# Mutational analysis of a minibinder against a clostridial ricin-domain protein

A loop tyrosine is the most distinctive residue of this site on a RICIN domain-containing protein from Clostridium. Its ring offers a broad packing surface, and its hydroxyl a hydrogen-bonding partner, to a 63-residue minibinder. All structures and effects described here come from computation, and none has been checked by experiment.

Target sequence: MKKLLTSFILLTSFIFGGVSTQAFATEQIQSTNAYCIQSKHSGKVFDVMHASTDNYVSVIQFDPNGNDNQKFEIIPANEEFGYYYIQAKHSGKYLTITSTNNLTPIVQMQSLETPTEKDCQKFKLISVPGNNEYYYIQAKHSGKYLTILGESMDSTIPIVQYYFTGRDSQMFRFTSN

Starting binder sequence: MLKIEREAAALRAQALRALLRRFPGKSEADWPESAWAAFSPDDFTVTYLNDDGRFETLPFRRE

The two are predicted to dock like this:
């Protein structure tokens, strides 16, 4: 039985010359390395505003600059198969939703303690059908999808949660460096 | 309602009041949740959609 999460394991068998570039990319997602989270729509990456280390700081899109406030670890939630925490490298804080409403901006927060609060920090990575380079990122608590507000091409635009549209503004890839 | 949700709502309410003070000709209906975000540490910020259809950031102070 192949699941979205376990497909990475099935694709990580290395046979030189026979392994697709997708198998290598999938294996890197499960590594402990930090990634940029890049929008298919704008080509910009997730950025914790002003590299702040405080709680409630918004996550925006911004031009890639190599700084640690644009790098995230994708950490399996050991207590719940199929879900991930997304931890900002610069602050050690976690991407968090703060309501179930459409268009609510995503923020960083310290690790939350109760199971119900931890659901606000859990995300499912759903491979885009027909394009295994990109993923939808679904918040567990709200069931909504991380989205570029207004389908904007501009820097400093908030990453928000929104109902599923299937458009490029909801598609993200995980890039090293 | 979770504690984190209550705290976030309070911050958004403060951001809304800052927008209403900055733009006194506008009302709450002009500022849907998608029009703004909040930021800490020393000054909160709100990102809003201006009349030209562009996003701008307004710093505000906690009340």
């Amino acid at each position: 039985m192949k699941k979205l999460l376990t497909s990475f394991i099935l694709l990580t068998s290395f046979i030189f010359g026979g392994v697709s570039t997708q198998a290598f990319a999938t294996e890197q997602i499960q590594s402990t390395n930090a990634y940029c989270i890049q929008s298919k729509h704008s080509g910009k990456v997730f950025d914790v505003m002003h590299a702040s280390t405080d709680n409630y700081v918004s996550v925006i899109q911004f031009d890639p600059n190599g700084n640690d406030n644009q790098k995230f670890e994708i950490i399996p939630a050991n207590e719940e198969f199929g879900y991930y925490y997304i931890q900002a490298k610069h602050s050690g804080k976690y991407l968090t939703i703060t309501s179930t409403n459409n268009l609510t901006p995503i923020v960083q927060m310290q690790s939350l303690e109760t199971p119900t609060e931890k659901d606000c920090q859990k995300f499912k990575l759903i491979s885009v059908p027909g394009n295994n380079e990109y993923y939808y990122i679904q918040a567990k608590h709200s069931g909504k999808y991380l989205t570029i507000l207004g389908e904007s091409m501009d820097s400093t635009i908030p990453i928000v949660q929104y109902y599923f549209t299937g458009r490029d503004s909801q598609m993200f890839r995980f890039t090293s460096n | 309602m979770l504690k984190i949700e209550r705290e976030a709502a309070a911050l958004r309410a403060q951001a809304l009041r800052a927008l209403l003070r900055r733009f006194p000709g506008k009302s709450e209906a002009d500022w849907p949740e998608s029009a703004w975000a909040a930021f800490s540490p020393d000054d909160f910020t709100v990102t809003y959609l201006n009349d030209d259809g562009r996003f701008e950031t307004l710093p505000f102070r906690r009340e």

The binder's first helix lies against that tyrosine, target Tyr56, and against target Thr98, while its first and third strands make further contacts. Every mutation is in the binder. Each mutant is compared with the reference, the best design so far, which is initially the starting sequence.

## Ala37Asn and Ala38Tyr

In the first strand, Ala37 rests on target Pro105, and the Ala38 backbone hydrogen-bonds to target Ser58. The double mutation is predicted to be neutral and is not retained. Asn37 still meets Pro105, and Tyr38 adds packing on target Tyr56 while preserving the bond, plausibly because a backbone bond needs no particular side chain.

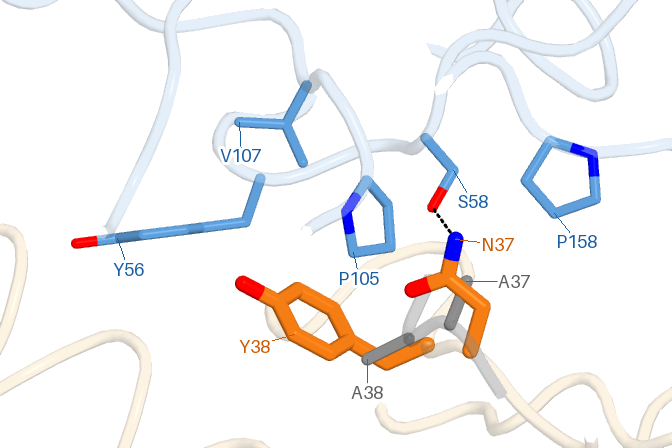
Ala37Asn and Ala38Tyr near target Tyr56, Ser58 and Pro105, with old side chains gray, new ones orange and target residues blue. Here and below, any dashes link polar atoms that lie close in one sampled model; a bond that most other predictions lack is treated as absent in the text.

## Phe55Met

Phe55, in the third strand, lies against target Leu149 and Ile157. With methionine, the predicted stability of the complex is essentially unchanged, and the reference stands. Met55 moves to target Thr156 and Pro158, and binder Ser40 gains contact with target Asp54, so one set of contacts appears to compensate for another.

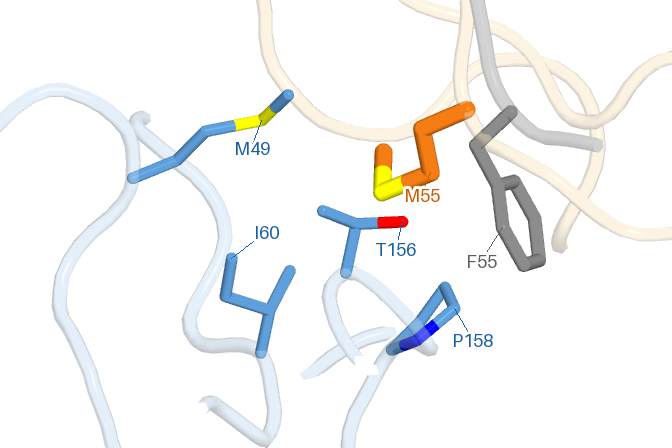
Phe55Met with target Met49, Thr156 and Pro158.

## Phe39Ser and Ser40Lys

Phe39 only grazes target Met49, Tyr56 and Val57, as Ser40 does target Ser52, Asp54 and Val57. The pair is predicted to destabilize the complex and is discarded. No reliable binding mode emerges. Losing the ring may matter despite its light contact, but the lysine could equally be responsible.

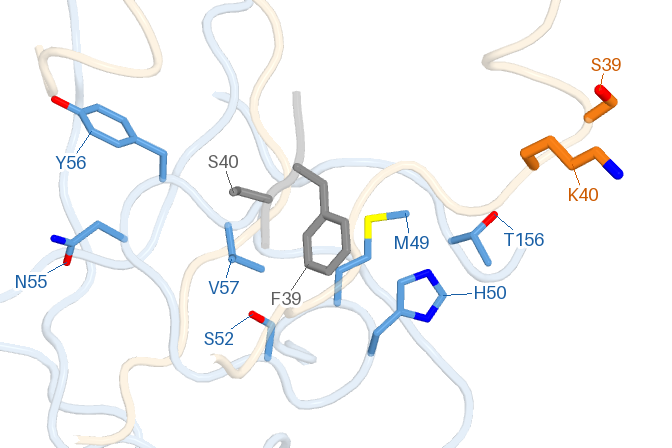
Phe39Ser and Ser40Lys beside target Met49, Ser52 and Val57.

## Leu2Asn and Phe55Leu

Leu2, in the N-terminal loop, touches target Thr116, while Phe55 covers target Leu149 and Ile157. The predicted effect is strongly negative, so neither mutation is kept. The binder has no dependable placement; reduced hydrophobic packing at two separate anchors is a possible cause.

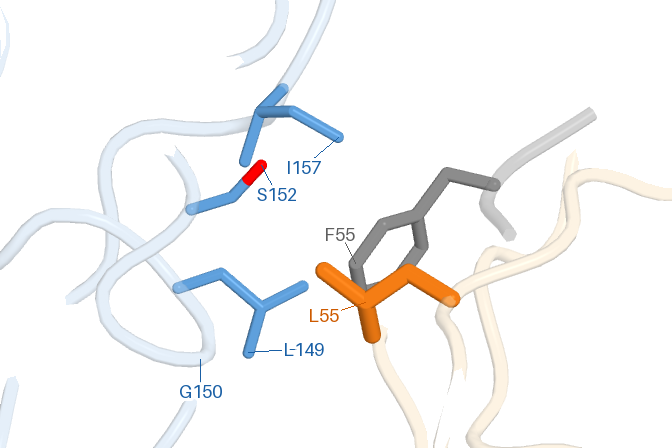
Phe55Leu near target Leu149, Gly150 and Ile157.

## Leu2Pro and Arg12Tyr

This mutant replaces Leu2, which contacts target Thr116, and helical Arg12, which hydrogen-bonds to target Thr98. It is predicted to be deleterious and is set aside. Its orientation is uncertain, but proline restricts the backbone and tyrosine lacks arginine's flexible donor group, and either could contribute.

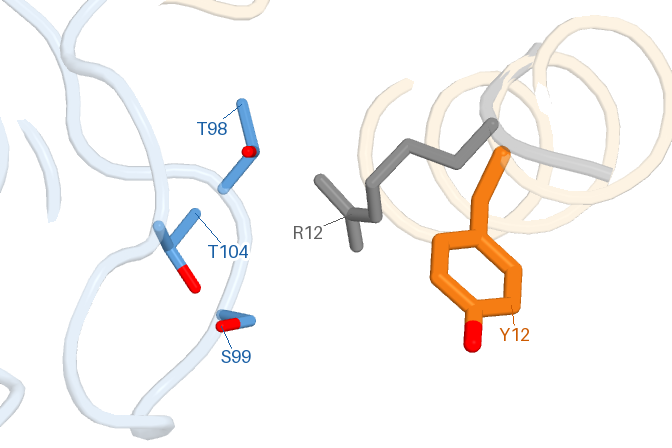
Arg12Tyr with target Thr98, Ser99 and Thr104.

## Glu5Gln and Ala38Gly

Helical Glu5 lies against target Thr98 and Ser99 and hydrogen-bonds to target His141; Ala38 supplies the backbone bond to target Ser58. The modelled interface deteriorates, and the reference is unchanged. With no trustworthy arrangement to inspect, one can only infer that removing the charge weakens the histidine interaction, or that glycine loosens the strand.

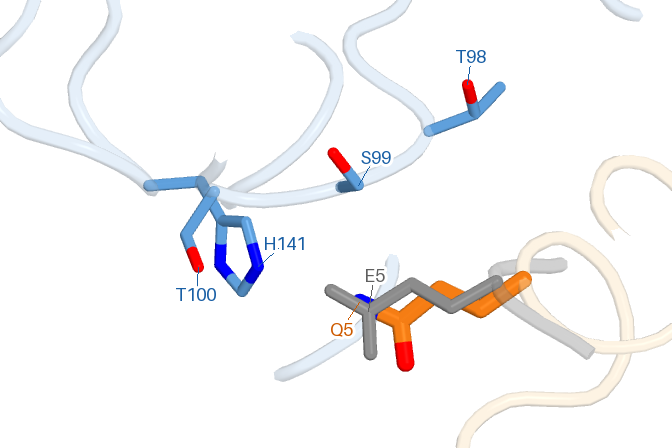
Glu5Gln near target Thr98, Ser99 and His141.

## Ala37Thr

Ala37, which touches target Pro105, is now mutated alone. Threonine is predicted to be neutral and is not adopted. It contacts target Ser58 instead, apparently exchanging one small contact for another.

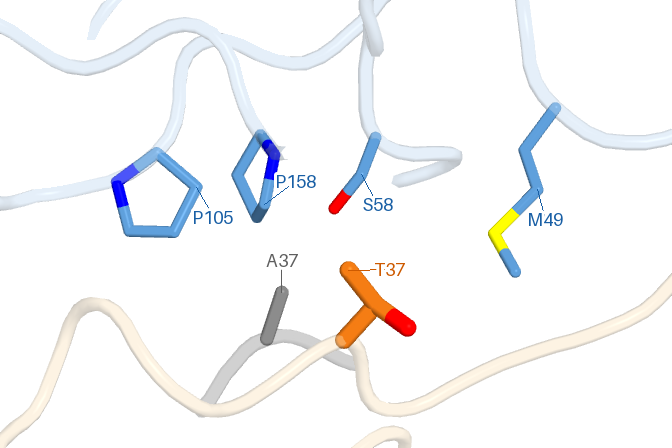
Ala37Thr with target Ser58 and Pro105.

## Leu2Ser and Phe39Met

Leu2 sits against target Thr116, and Phe39 lies at the fringe of target Met49, Tyr56 and Val57. Here the predicted effect is negative, and both mutations are dropped. The complex cannot be modelled with confidence. The loss of either a nonpolar side chain at position 2 or a ring at position 39 might account for this.

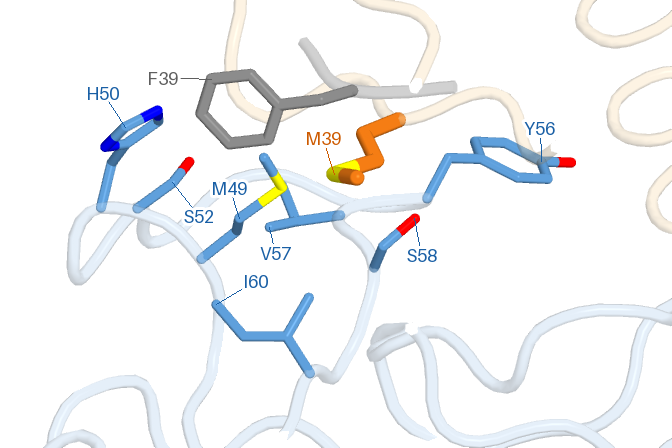
Leu2Ser and Phe39Met, shown at position 39 beside target Met49, Tyr56 and Val57.

## Glu5Asp and Ser40Thr

Glu5 reaches target His141 past Thr98 and Ser99, whereas Ser40 only brushes the target loop around Asp54. These conservative mutations are predicted to destabilize the complex severely and are rejected. No clear binding mode remains. Aspartate keeps the charge but may fall short of the histidine, although a contribution from Thr40 cannot be excluded.

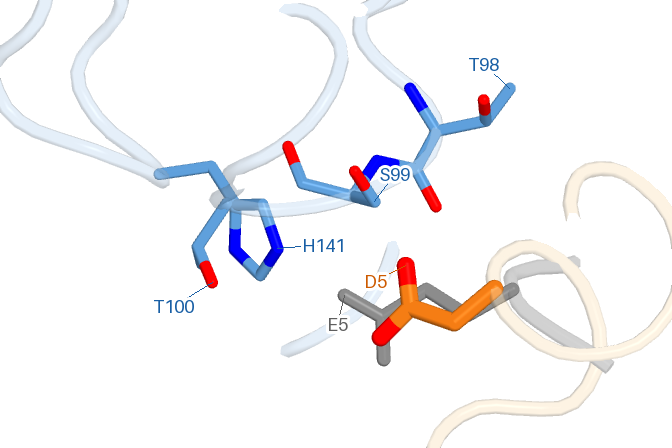
Glu5Asp near target Thr98, Ser99 and His141.

## Arg12Val

Arg12, the hydrogen-bond partner of target Thr98, is the only residue changed. Valine is predicted to be strongly deleterious, so arginine stays. The mutant cannot be positioned reliably, and the loss belongs to this one mutation. Valine's side chain cannot form the bond and suits helices poorly, both plausible causes.

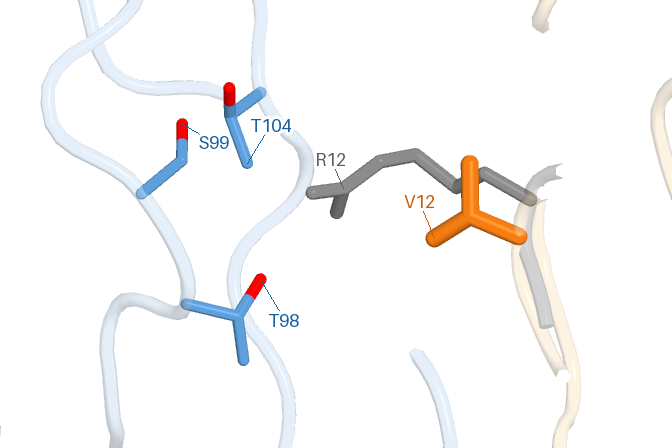
Arg12Val with target Thr98, Ser99 and Thr104.

## Ile4Val and Thr45Glu

Helical Ile4 nestles among target Tyr56, Thr98 and Met109, and Thr45, in the second strand, skims target Met49. The modelled interface deteriorates sharply, and the pair is not carried forward. The binder's placement becomes unclear. A charge beside the nonpolar methionine may be unfavorable, but its effect cannot be separated from the shortening of residue 4.

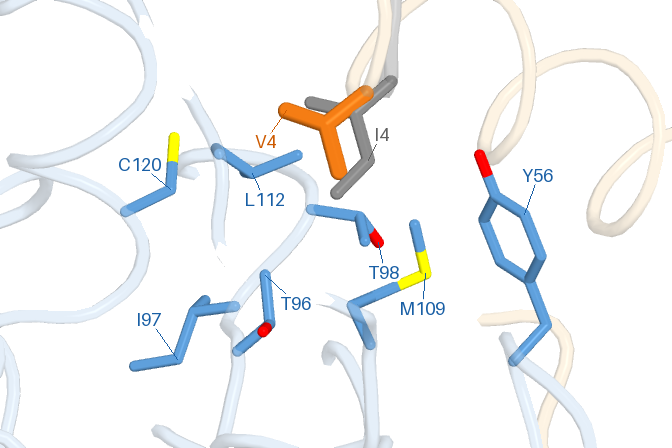
Ile4Val among target Tyr56, Thr98 and Met109.

## Phe39Trp and Phe55Tyr

Phe39 makes only marginal contact with target Met49, Tyr56 and Val57, while Phe55 rests on target Leu149 and Ile157. The pair is predicted to stabilize the complex and becomes the reference.

Trp39 lies against target Met49 and His50, and Tyr55 against target Leu149 and Gly150. The binder also shifts: its Ile4 leaves target Tyr56, Thr98 and Met109 for Cys120, and its Trp36 settles on target Pro105 and Val107. The larger indole probably spans a gap that phenylalanine leaves open, though neither mutation can be credited alone.

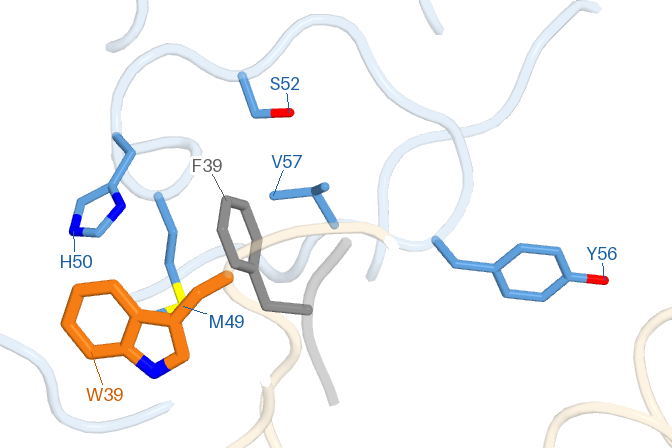
Phe39Trp beside target Met49, His50 and Val57.

## Glu33Leu and Pro41Phe

In the new reference, Glu33 touches target Leu103, and loop residue Pro41 touches target Asp54. The predicted effect is negative, and the mutant is discarded. Leu33 keeps its contact, but Phe41 finds no stable partner. The binder moves, returning Ile4 to its earlier partners, separating Trp36 from target Val107 and breaking the main-chain pairing of Ala38 with target Ser58. These losses may outweigh the recovered packing.

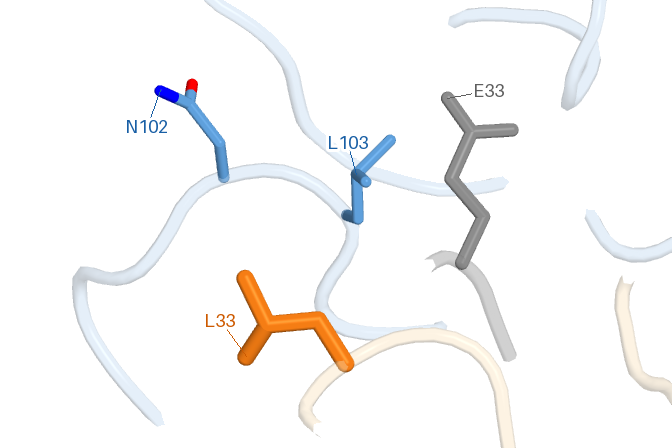
Glu33Leu with target Asn102 and Leu103.

## Leu2Met and Ala38Leu

Leu2 now contacts target Thr116 and Glu117, and Ala38 pairs with the backbone of target Ser58. This combination is predicted to be neutral, leaving the reference in place. Met2 extends to target Cys120, Leu38 adds target Tyr56 while keeping its backbone bonds, and binder Ile4 regains target Thr98. These gains may be offset by the loss of binder Glu7's hydrogen bond to Tyr56 and Pro41's contact with target Asp54.

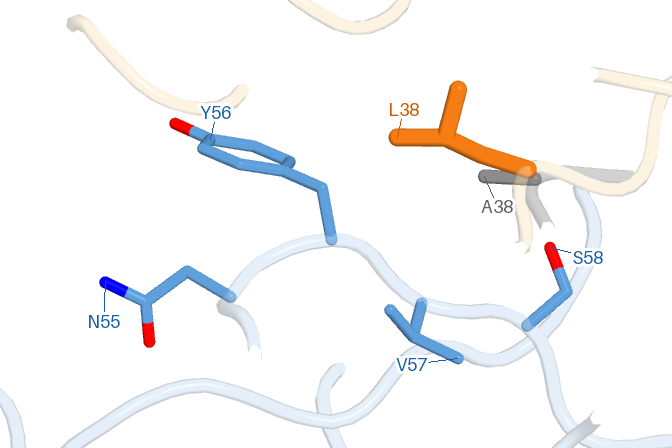
Ala38Leu beside target Tyr56, Val57 and Ser58.

## Ala37Met and Pro41Gly

Ala37 lies just at the edge of target Met49, Ser58 and Pro158, and Pro41 rests on target Asp54. The modelled interface is about as favorable as before, and the mutations are not kept. Neither new residue makes appreciable contact. Elsewhere, binder Leu11 and Thr45 gain packing while Trp36, Trp39 and Thr47 lose some, suggesting a balanced exchange.

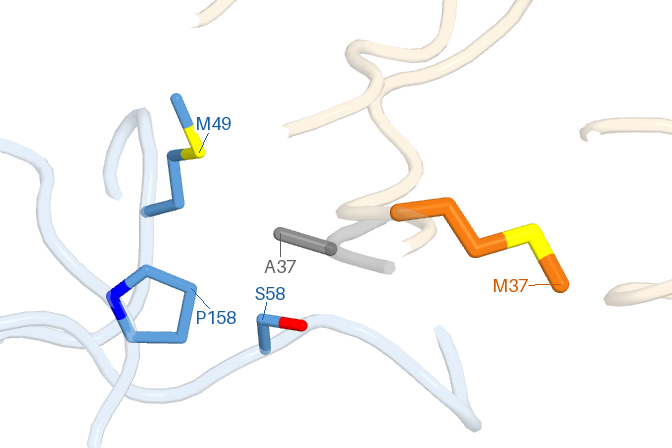
Ala37Met near target Met49, Ser58 and Pro158.

## Ile4Val and Ala38Arg

Ile4 currently touches target Cys120, and Ala38 holds the backbone bonds to target Ser58. Together the mutations are predicted to be beneficial, and both enter the reference. Val4 contacts target Leu112, Arg38 preserves the backbone bonds, and binder Ala37 gains target Met49 as Pro41 loses target Asp54. These contacts do not clearly explain the gain. Ile4Val fared badly earlier, but with another companion mutation and before the binder shifted, so context probably matters.

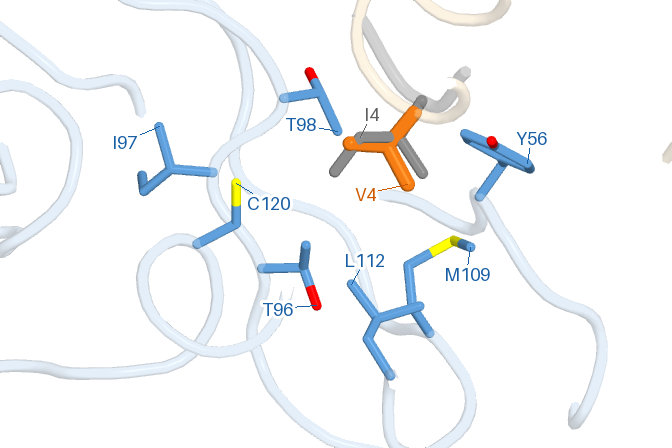
Ile4Val with target Met109, Leu112 and Cys120.

## Ser34Asn

Ser34, in the first strand, makes only glancing contact with target Leu103. With asparagine the modelled interface improves, and the mutation is retained. Asn34 is just as peripheral, so the contacts offer no explanation.

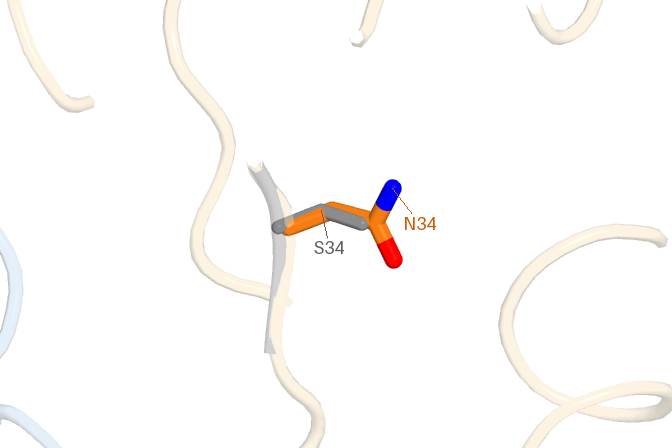
Ser34Asn, with no target residue close enough to be drawn.

## The resulting design and the preferences of the site

The best design combines Ile4Val, Ser34Asn, Ala38Arg, Phe39Trp and Phe55Tyr. It has a confidently modelled interface and is predicted to be far more favorable than the start.

Final binder sequence: MLKVEREAAALRAQALRALLRRFPGKSEADWPENAWARWSPDDFTVTYLNDDGRYETLPFRRE

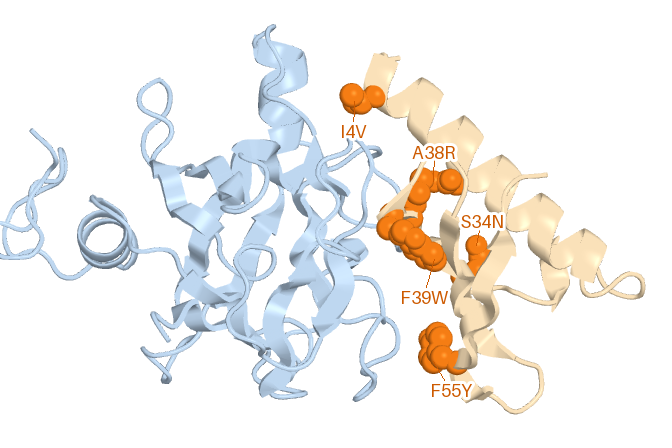
The final complex, with the target pale blue, the binder pale orange and side chains that differ from the start as orange spheres.

The predictions favor a first strand that pairs with target Ser58 through the backbone of binder residue 38, flanked by large aromatics: Trp36 on target Pro105 and Val107, and Trp39 on target Met49 and His50. Position 38 accommodates several side chains, and varying position 37 brings no predicted benefit. Binder Thr47 and Tyr55 cover target Leu149, although methionine at position 55 is tolerated in the starting design.

At the N-terminal end, the models favor leucine or methionine at position 2 against target Thr116, and a compact hydrophobic residue at position 4 near target Leu112. Binder Glu5 bonds to target His141, while Glu7 and Leu11 engage target Tyr56. Arg12 appears worth keeping, although its bond to target Thr98 is not among the final contacts.

The clearest change to avoid is Arg12Val. On weaker evidence from paired mutations, the predictions also disfavor polar residues or proline at position 2, replacement of Glu5, loss of the ring at position 39, a charge at position 45, and changes that disturb the backbone pairing with target Ser58.